Nanobody substitutions against a DUF3194 domain-containing protein

The nanobody covers a largely hydrophobic face of β-strands, with its bordering loops, on a DUF3194 domain-containing protein from unclassified Methanomassiliicoccales. All structures and binding effects here are computed estimates, and none has been tested by experiment.

Target sequence: MTEDSKKLAGAGSTGVELHLEKARVPSEIFKEALDRFIMSWAKDLEGRGALIGHVKMIAEVDLGYYKLSVVDVGLGVEKDDGLEDGNVTKGRVRIMAAVLNLDDEEVERSLEKALEGLSRDVHFHKAGHQCAHGH

Starting nanobody: QVQLVESGGGLVQAGGSLRLSCAASGSIGNVIFSGWYRQAPGKQRELVAAITGGGRTLYADSVKGRFTISRDNAKNTVYLQMNSLKPGDTAVYYCNLFVLRGFYFEQYWGQGTQVTVSS

Predicted starting complex, target first:
């Protein structure tokens, strides 16, 4: 039973799901945008005083998958690249983090800022009730 | 499912030391961070110490320099070494484990272990 949802004092987390529809983004440009996003967000979290537990994203698109993780900004981005060459046209990107020293609201504000940058690089559409409000 | 068992609490004189252990068993998964919280009668539960999966640590100001958190990944056990104990450290100490399963966070709490520091 996982019903104990009481928030851990001194910690924060958030997550969002973004959707890509009717796109035409070369796979290398798509990966570069996600790489830039996850490092920028991890750095913003640390700049706010966070001690990162995990920052994770997974893109599941028509060319396969691309998974990124940051557990320590100094160690860089761990990548699991299962994306074929071509143009990404549709799929979803799930993004999440858990940190110490920030509460949920602070982590959510950091994510909202970082999503503005991602939205300028790749045009995502809001998922119905699941989408982060990046615009 | 994860179960957490704390041990090492007890009665100790001020200035003394205790070492708490928290053994995790079951389908533990990817541990994002784990930590120790404490709650004294009439007070809110507070973070004492935490350690991330990458080994970085965080301490409450009231325990810095006296308490040390550590983790043995092979044993799935988290420790809290408590030195120079003060009566104000008297509380029930709870272990917490924060894990990632796929794309879900889950938390687990131990039942708690009493630490009593006499003057």
């Amino acid at each position: 039973m996982t019903e104990d949802s009481k928030k851990l004092a001194g910690a924060g987390s958030t997550g969002v799901e973004l959707h890509l529809e009717k796109a035409r983004v070369p796979s290398e440009i798509f990966k570069e945008a996600l790489d830039r996003f996850i490092m920028s967000w991890a750095k913003d979290l640390e700049g706010r005083g966070a001690l990162i537990g995990h920052v994770k994203m997974i893109a599941e698109v028509d060319l396969g998958y691309y998974k990124l993780s940051v557990v320590d900004v100094g160690l860089g981005v761990e990548k699991d690249d299962g994306l074929e060459d071509g143009n990404v046209t549709k799929g979803r990107v799930r993004i999440m983090a858990a940190v110490l020293n920030l509460d949920d609201e602070e982590v959510e504000r950091s994510l909202e800022k970082a999503l503005e940058g991602l939205s300028r690089d790749v045009h995502f559409h809001k998922a119905g009730h699941q989408c982060a409000h990046g615009h | 499912q994860v179960q957490l068992v704390e041990s090492g609490g007890g009665l100790v004189q001020a200035g003394g030391s205790l070492r708490l252990s928290c053994a995790a068993s079951g389908s533990i998964g990817n541990v994002i961070f784990s930590g120790w919280y404490r709650q004294a009668p009439g007070k809110q539960r507070e973070l004492v110490a935490a350690i991330t999966g990458g080994g970085r640590t965080l301490y409450a100001d009231s325990v810095k320099g006296r308490f040390t958190i550590s983790r043995d990944n092979a044993k799935n056990t988290v420790y809290l070494q408590m030195n120079s104990l003060k009566p104000g450290d008297t509380a029930v100490y709870y272990c917490n484990l924060f894990v990632l399963r796929g794309f879900y966070f889950e938390q687990y709490w131990g039942q708690g272990t009493q630490v009593t520091v006499s003057s």

Numbering runs sequentially along each chain and follows no antibody scheme. Every substitution is in the nanobody. Each variant is made from the template, the best design so far, and compared with it.

1. p.Phe98Leu and p.Phe103Pro alter CDR3, where Phe98 rests on target Ala98 and Phe103 spreads over target Lys56, Ile58, Arg94, Ile95 and Met96. Predicted binding is about the same, and the template stays. Leu98 only grazes target Ala98, and Pro103 keeps just target Arg94. The broad reach of Phe103 may be worth less than it appears.

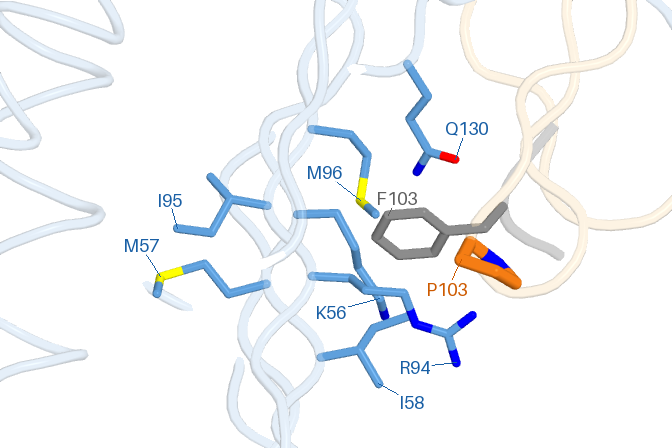
p.Phe103Pro near target Lys56, Ile58, Arg94 and Met96, with the old side chain gray, the new one orange and target residues blue. In every panel, a dashed line is a polar contact in that particular model; the description keeps to bonds found in a majority of the models.

2. p.Leu58Phe enlarges a CDR2 residue that lies against target Leu100 and Asn101. The variant is predicted to bind more weakly and is dropped. Phe58 leaves both partners for target Leu51, which suggests that the rigid ring cannot fit where leucine sits.

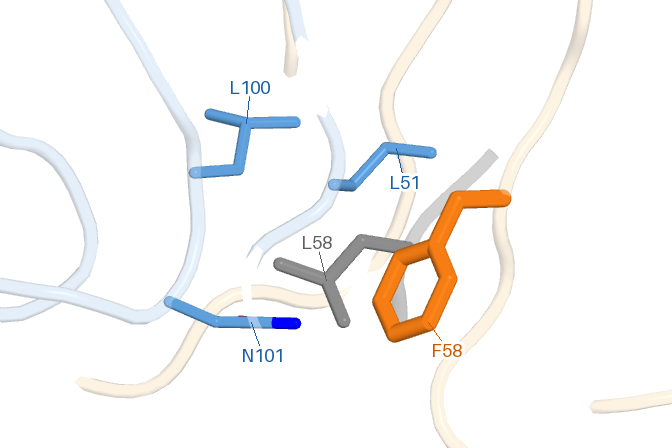
p.Leu58Phe with target Leu51, Leu100 and Asn101.

3. p.Phe103Asp puts a negative charge in place of the CDR3 ring that spans target Lys56, Ile58 and Arg94 through Met96. Predicted binding hardly changes, so Phe103 is kept. Asp103 lies against target Arg94 and forms a salt bridge with it, perhaps making up for the lost hydrophobic contact.

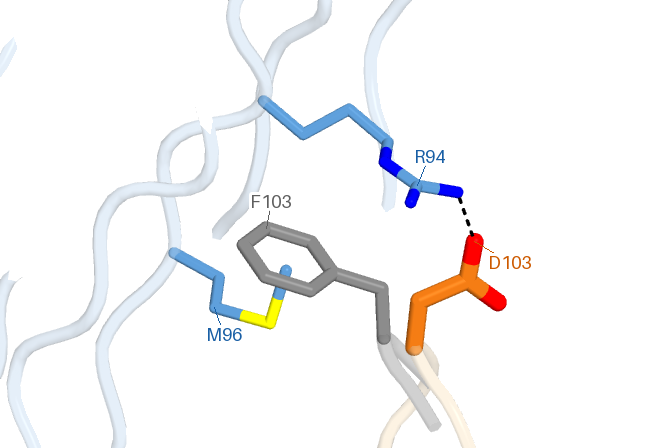
p.Phe103Asp with target Arg94 and Met96, the old binder superimposed on the new pose.

4. p.Phe105Ser removes the CDR3 ring covering target Ser13, Met96, Ala97 and Ala98. The variant is predicted to bind about as well as the template, which stands. Ser105 gives up that packing and hydrogen-bonds to target Ser13. The polar contact may compensate, or the ring may contribute little to begin with.

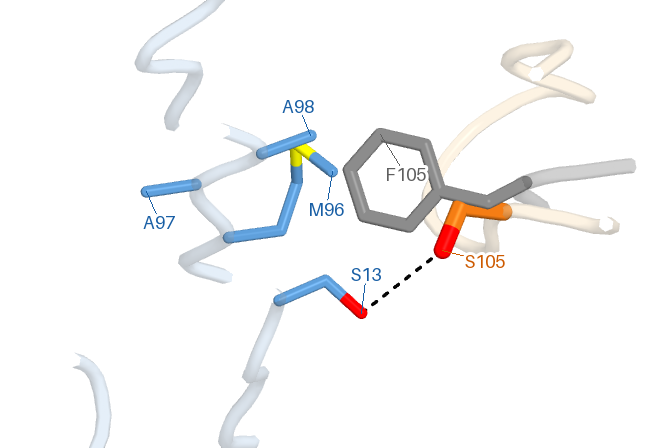
p.Phe105Ser with target Ser13, Met96, Ala97 and Ala98.

5. p.Ile32Met is paired with p.Arg56Lys. In CDR1, Ile32 sits on target Gly53 and His54; in CDR2, Arg56 lies along target Leu51 and forms a salt bridge with target Glu46. The pair is predicted to bind more weakly, and neither substitution is kept. Met32 touches target His54 and Ala98 but leaves Gly53, while Lys56 keeps target Leu51 and moves its salt bridge to target Asp72. Either the looser fit of a flexible methionine or the shorter basic side chain could be responsible.

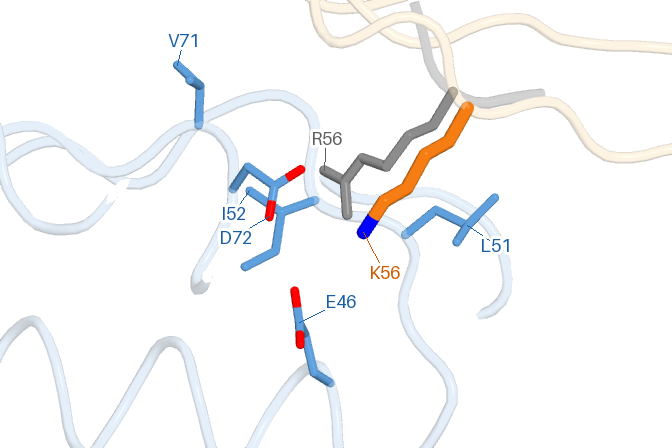
p.Arg56Lys with target Glu46, Leu51 and Asp72.

6. p.Thr52Tyr replaces a small CDR2 residue that touches target Leu51. Binding is predicted to be far weaker, so Thr52 stays. Tyr52 reaches target Ile52 and Gly53 and hydrogen-bonds to the Ile52 backbone, but the whole nanobody shifts. Its Ala50 and Leu58 come off target Leu100, and its Arg56 comes off target Leu51, which Leu58 now touches. The ring probably lacks room and pries CDR2 from its seat, at a cost the hydrogen bond cannot repay.

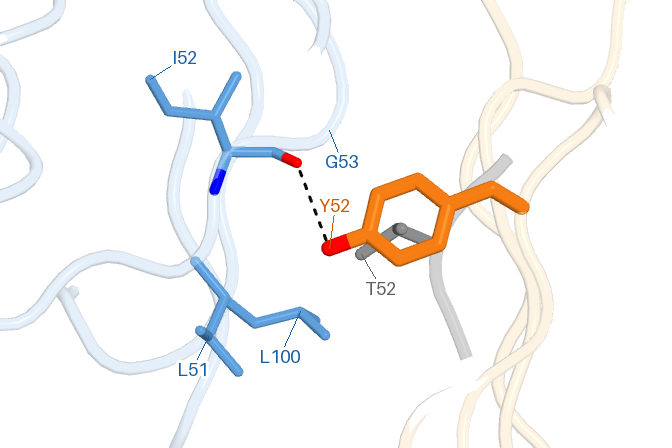
p.Thr52Tyr with target Leu51, Ile52, Gly53 and Leu100.

7. p.Asn30Tyr and p.Glu106Asn change a CDR1 residue that just brushes target His54 and a CDR3 residue with no persistent partner. The prediction is essentially unchanged, as is the template. Tyr30 settles against target His54, Asn106 meets target His135, and the nanobody's Ile32 gains target Ala98. These additions may be too peripheral to matter, particularly at His135, the target's last residue and probably a mobile one.

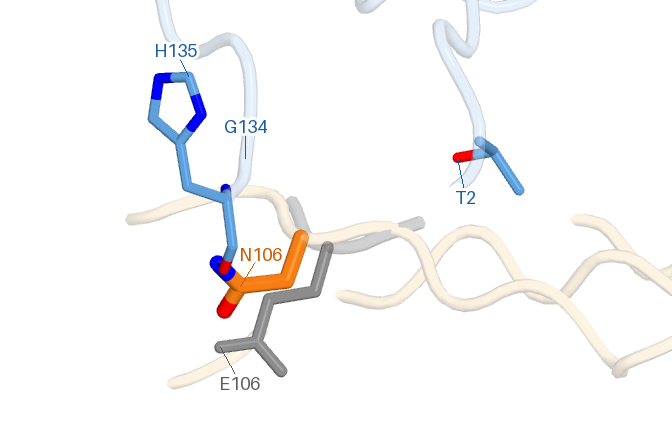
p.Glu106Asn with target Thr2, Gly134 and His135.

8. p.Ile32Asp and p.Arg56Asn put short polar side chains in place of the isoleucine on target Gly53 and His54 and the arginine on target Glu46 and Leu51. Weaker binding is predicted, and both are discarded. Asp32 touches and hydrogen-bonds to target His54 but loses Gly53. Asn56 stays on target Leu51 and trades the salt bridge for a hydrogen bond to target Asp72, while the nanobody's Ala50 loses target Leu100. The new hydrogen bonds apparently do not replace the lost packing and charge pairing, though the blame cannot be divided.

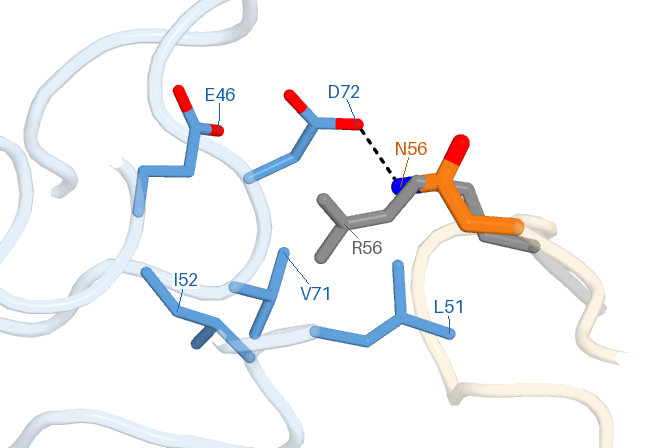
p.Arg56Asn with target Glu46, Leu51 and Asp72.

9. p.Phe103Ser shrinks the CDR3 residue lying across target Lys56, Ile58 and Arg94 through Met96. Predicted binding is level with the template, which is retained. Ser103 hydrogen-bonds to target Arg94 and touches target Met96. Proline, aspartate and serine all keep some contact with that arginine, which may be enough here.

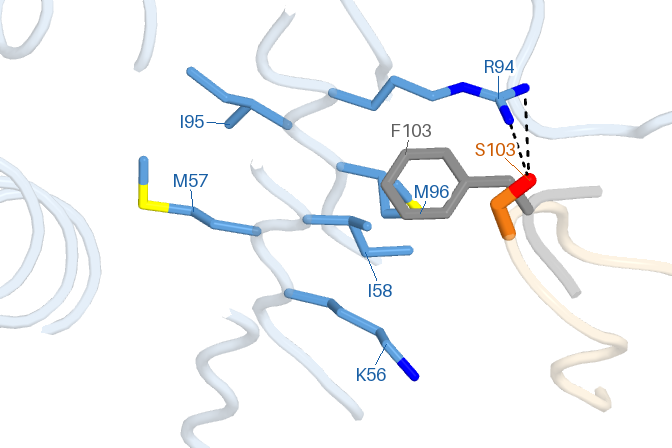
p.Phe103Ser with target Lys56, Ile58, Arg94 and Met96.

10. p.Ile32Tyr puts an aromatic ring at the CDR1 position over target Gly53 and His54. This variant is predicted to bind more weakly and is set aside. Tyr32 lies against target His54 and hydrogen-bonds to it but, like methionine and aspartate, loses Gly53. Since position 32 changes alone here, the result suggests that a compact hydrophobic fit against the glycine is worth more than a bond to the histidine.

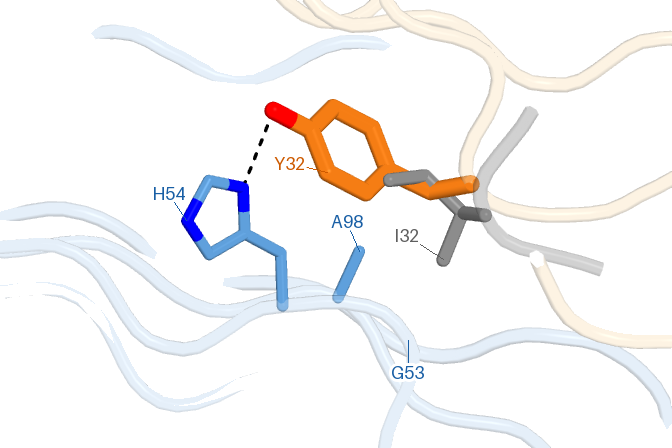
p.Ile32Tyr with target Gly53, His54 and Ala98.

11. p.Phe33Tyr accompanies p.Leu58Ile. Phe33 of CDR1 nestles among target Leu8, Ala11, Ala98, Val99 and Leu100, and Leu58 of CDR2 touches target Leu100 and Asn101. The variant is predicted to bind far more weakly, and the template stands. No reliable binding pose emerges, so there are no new contacts to read. A hydroxyl buried in a hydrophobic patch could be costly, as could altered branching at position 58, but the pair does not separate them.

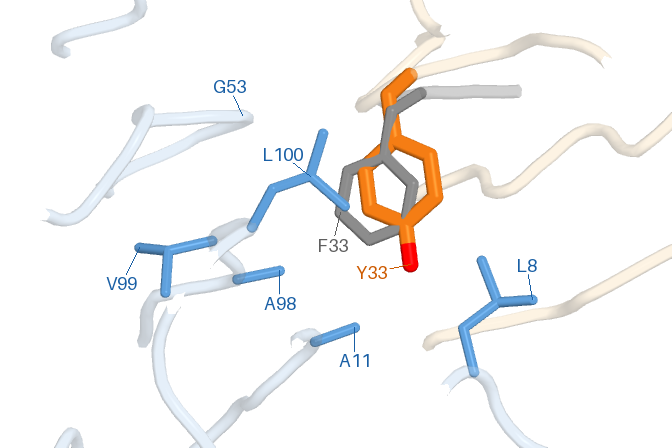
p.Phe33Tyr with target Leu8, Ala11, Ala98, Val99 and Leu100.

12. p.Gly54Val adds a side chain at a CDR2 position with no lasting target contact. The variant is predicted to bind more tightly and becomes the template. Val54 reaches target Val71. The gain probably comes from burying these two small hydrophobic side chains against each other, which extends the interface at its edge.

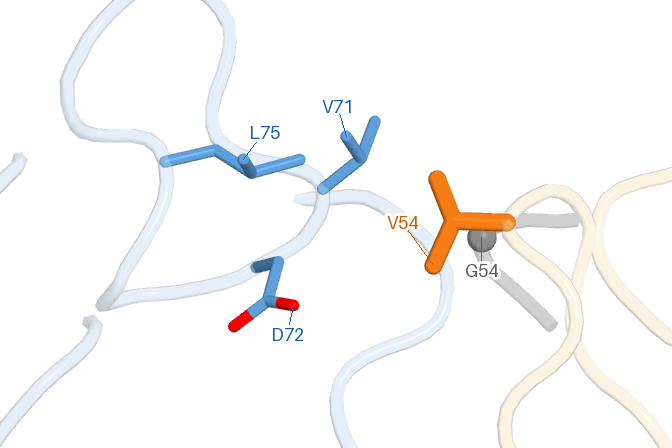
p.Gly54Val with target Val71, Asp72 and Leu75.

13. p.Val54Gly and p.Phe103Gly remove the CDR2 side chain on target Val71 and the CDR3 ring, which in this template touches target Ile58, Arg94 and Met96. Far weaker binding is predicted, so both side chains stay. Neither glycine holds a contact. In CDR3, Leu100 also loses target His54, and Gly102 loses its backbone hydrogen bond to target Lys56. Undoing the valine's gain likely explains part of the drop, and a glycine beside Gly102 may loosen the loop in a way that proline, aspartate and serine do not.

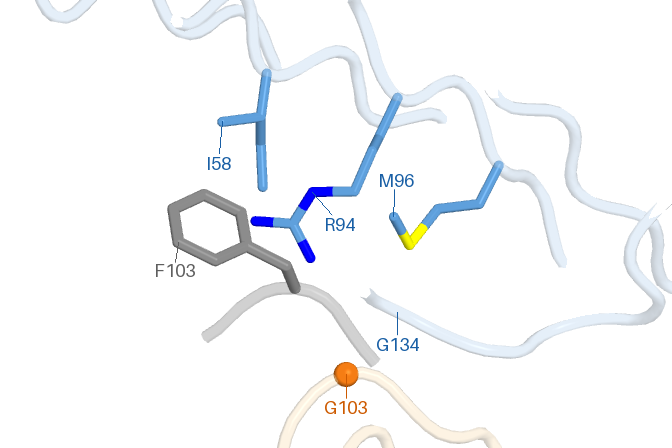
p.Phe103Gly with target Ile58, Arg94 and Met96.

14. p.Gly102Val changes the CDR3 residue whose backbone hydrogen-bonds to target Lys56. No appreciable change in binding is predicted, and Gly102 is kept. Val102 makes the same bond and adds no packing, as expected if the contact depends on the main chain alone.

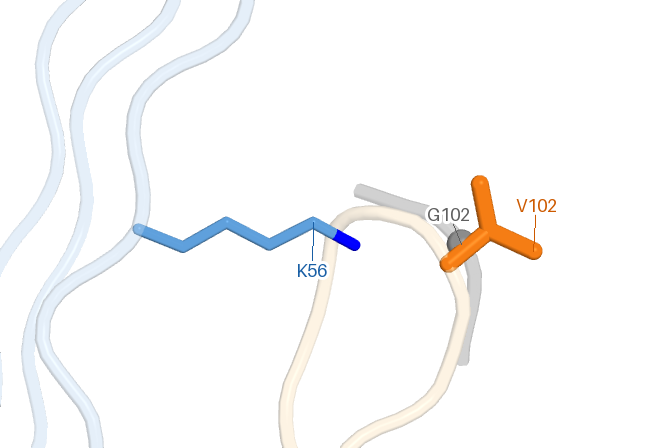
p.Gly102Val with target Lys56.

15. p.Phe33Trp enlarges the CDR1 ring, which now contacts target Ala11, Gly53, Ala98, Val99 and Leu100. Tighter binding is predicted, and the substitution joins Val54 in the template. Trp33 keeps all these partners and also reaches target Leu8, which the phenylalanine touches in the starting design but not in the Val54 template. The small alanines and glycine probably leave a hollow that the broad, mostly nonpolar indole fills more completely.

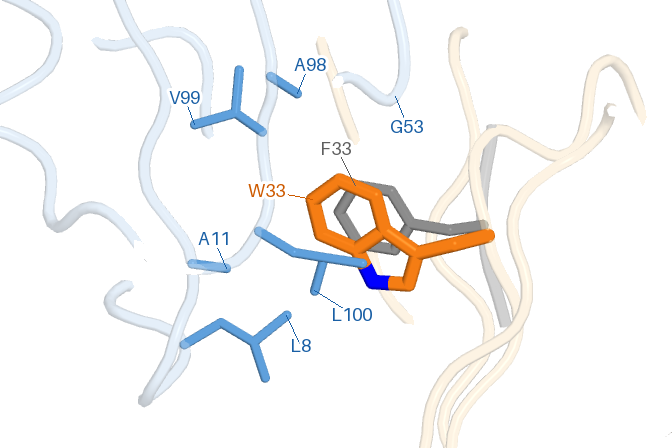
p.Phe33Trp with target Leu8, Ala11, Gly53, Ala98, Val99 and Leu100.

16. p.Ile32Val and p.Ser34Met flank Trp33 in CDR1. Ile32 rests on target Gly53 and His54, while Ser34 has no regular partner on the target. The pair is predicted to bind more tightly, and both enter the template. Val32 keeps the isoleucine's contacts and Met34 makes none that last, so contacts do not explain the gain. The smaller valine may fit better beside tryptophan, or methionine may support the loop, but neither is tested alone.

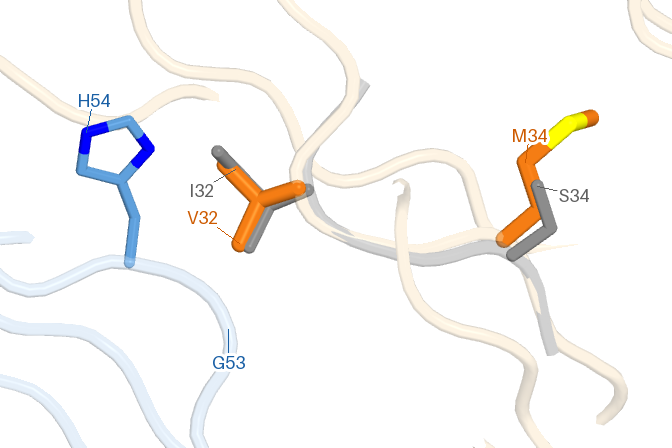
p.Ile32Val and p.Ser34Met with target Gly53 and His54.

17. p.Phe103Tyr adds a hydroxyl to the CDR3 ring, now resting on target Ile58 and Arg94. Predicted binding stays about level, and the template is unchanged. Tyr103 has the same partners and makes no new hydrogen bond, so its hydroxyl may simply face solvent.

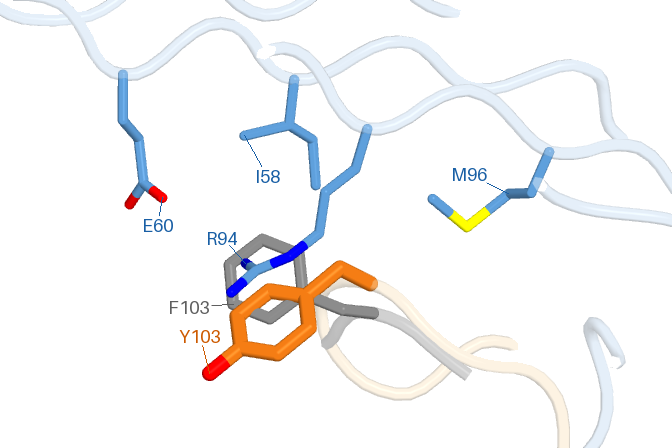
p.Phe103Tyr with target Ile58, Glu60, Arg94 and Met96.

18. p.Phe98Leu trims the CDR3 residue that now touches target Leu8 and Ala98. The variant is predicted to bind much as the template does and is not adopted. Leu98 keeps target Leu8 but loses target Ala98, and the nanobody's framework Trp109 comes off target Leu8. As in variant 1, a smaller hydrophobic side chain seems sufficient.

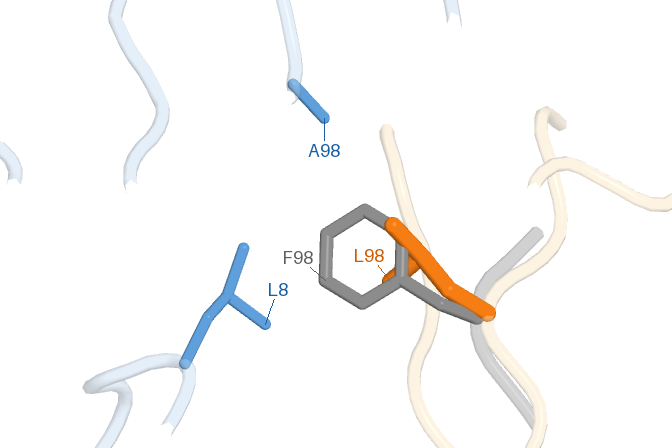
p.Phe98Leu with target Leu8 and Ala98.

The best design is variant 16, carrying p.Ile32Val, p.Phe33Trp, p.Ser34Met and p.Gly54Val. It is predicted to bind far more tightly than the starting nanobody, and its interface is modeled with confidence.

Final nanobody: QVQLVESGGGLVQAGGSLRLSCAASGSIGNVVWMGWYRQAPGKQRELVAAITGVGRTLYADSVKGRFTISRDNAKNTVYLQMNSLKPGDTAVYYCNLFVLRGFYFEQYWGQGTQVTVSS

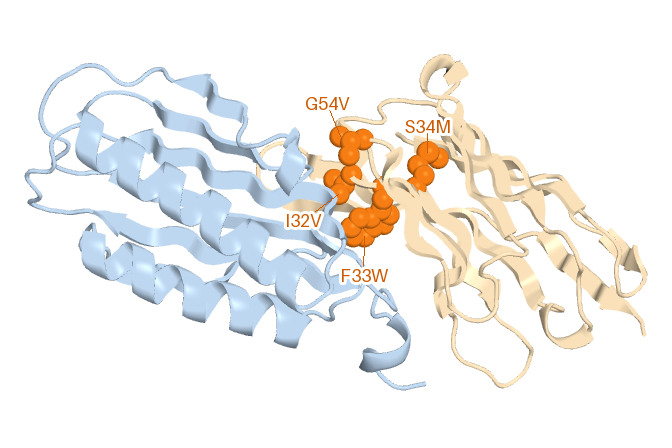
The final complex, with the target pale blue, the nanobody pale orange and the side chains that differ from the start as orange spheres.

Against this target, the predictions favor close hydrophobic packing by CDR1 and CDR2. Position 33 does best with tryptophan, spanning target Leu8, Ala11, Gly53 and Ala98 through Leu100. Position 32 suits a compact, branched side chain that stays on target Gly53 and His54, with valine favored in combination with Met34. In CDR2, the models favor a small residue such as threonine at 52 on target Leu51, valine at 54 on target Val71, and leucine at 58 on target Leu100 and Asn101. Arg56, which pairs with target Glu46 at the start and Asp72 at the end, is a reasonable choice to keep, though it is never changed alone.

CDR3 is more permissive. Predicted binding tolerates leucine at 98, valine at 102, serine at 105, and proline, aspartate, serine or tyrosine at 103, all of which keep contact with target Arg94. Framework Tyr37 and Trp109 meet target Leu8 in the final model but are never varied.

The predictions argue against aromatic rings at 32, 52 and 58, and against giving up snug CDR1 or CDR2 packing for a hydrogen bond. They also warn against Tyr33 with Ile58, Gly54 with Gly103, Met32 with Lys56 and Asp32 with Asn56, although those losses belong to the pairs rather than to any one residue.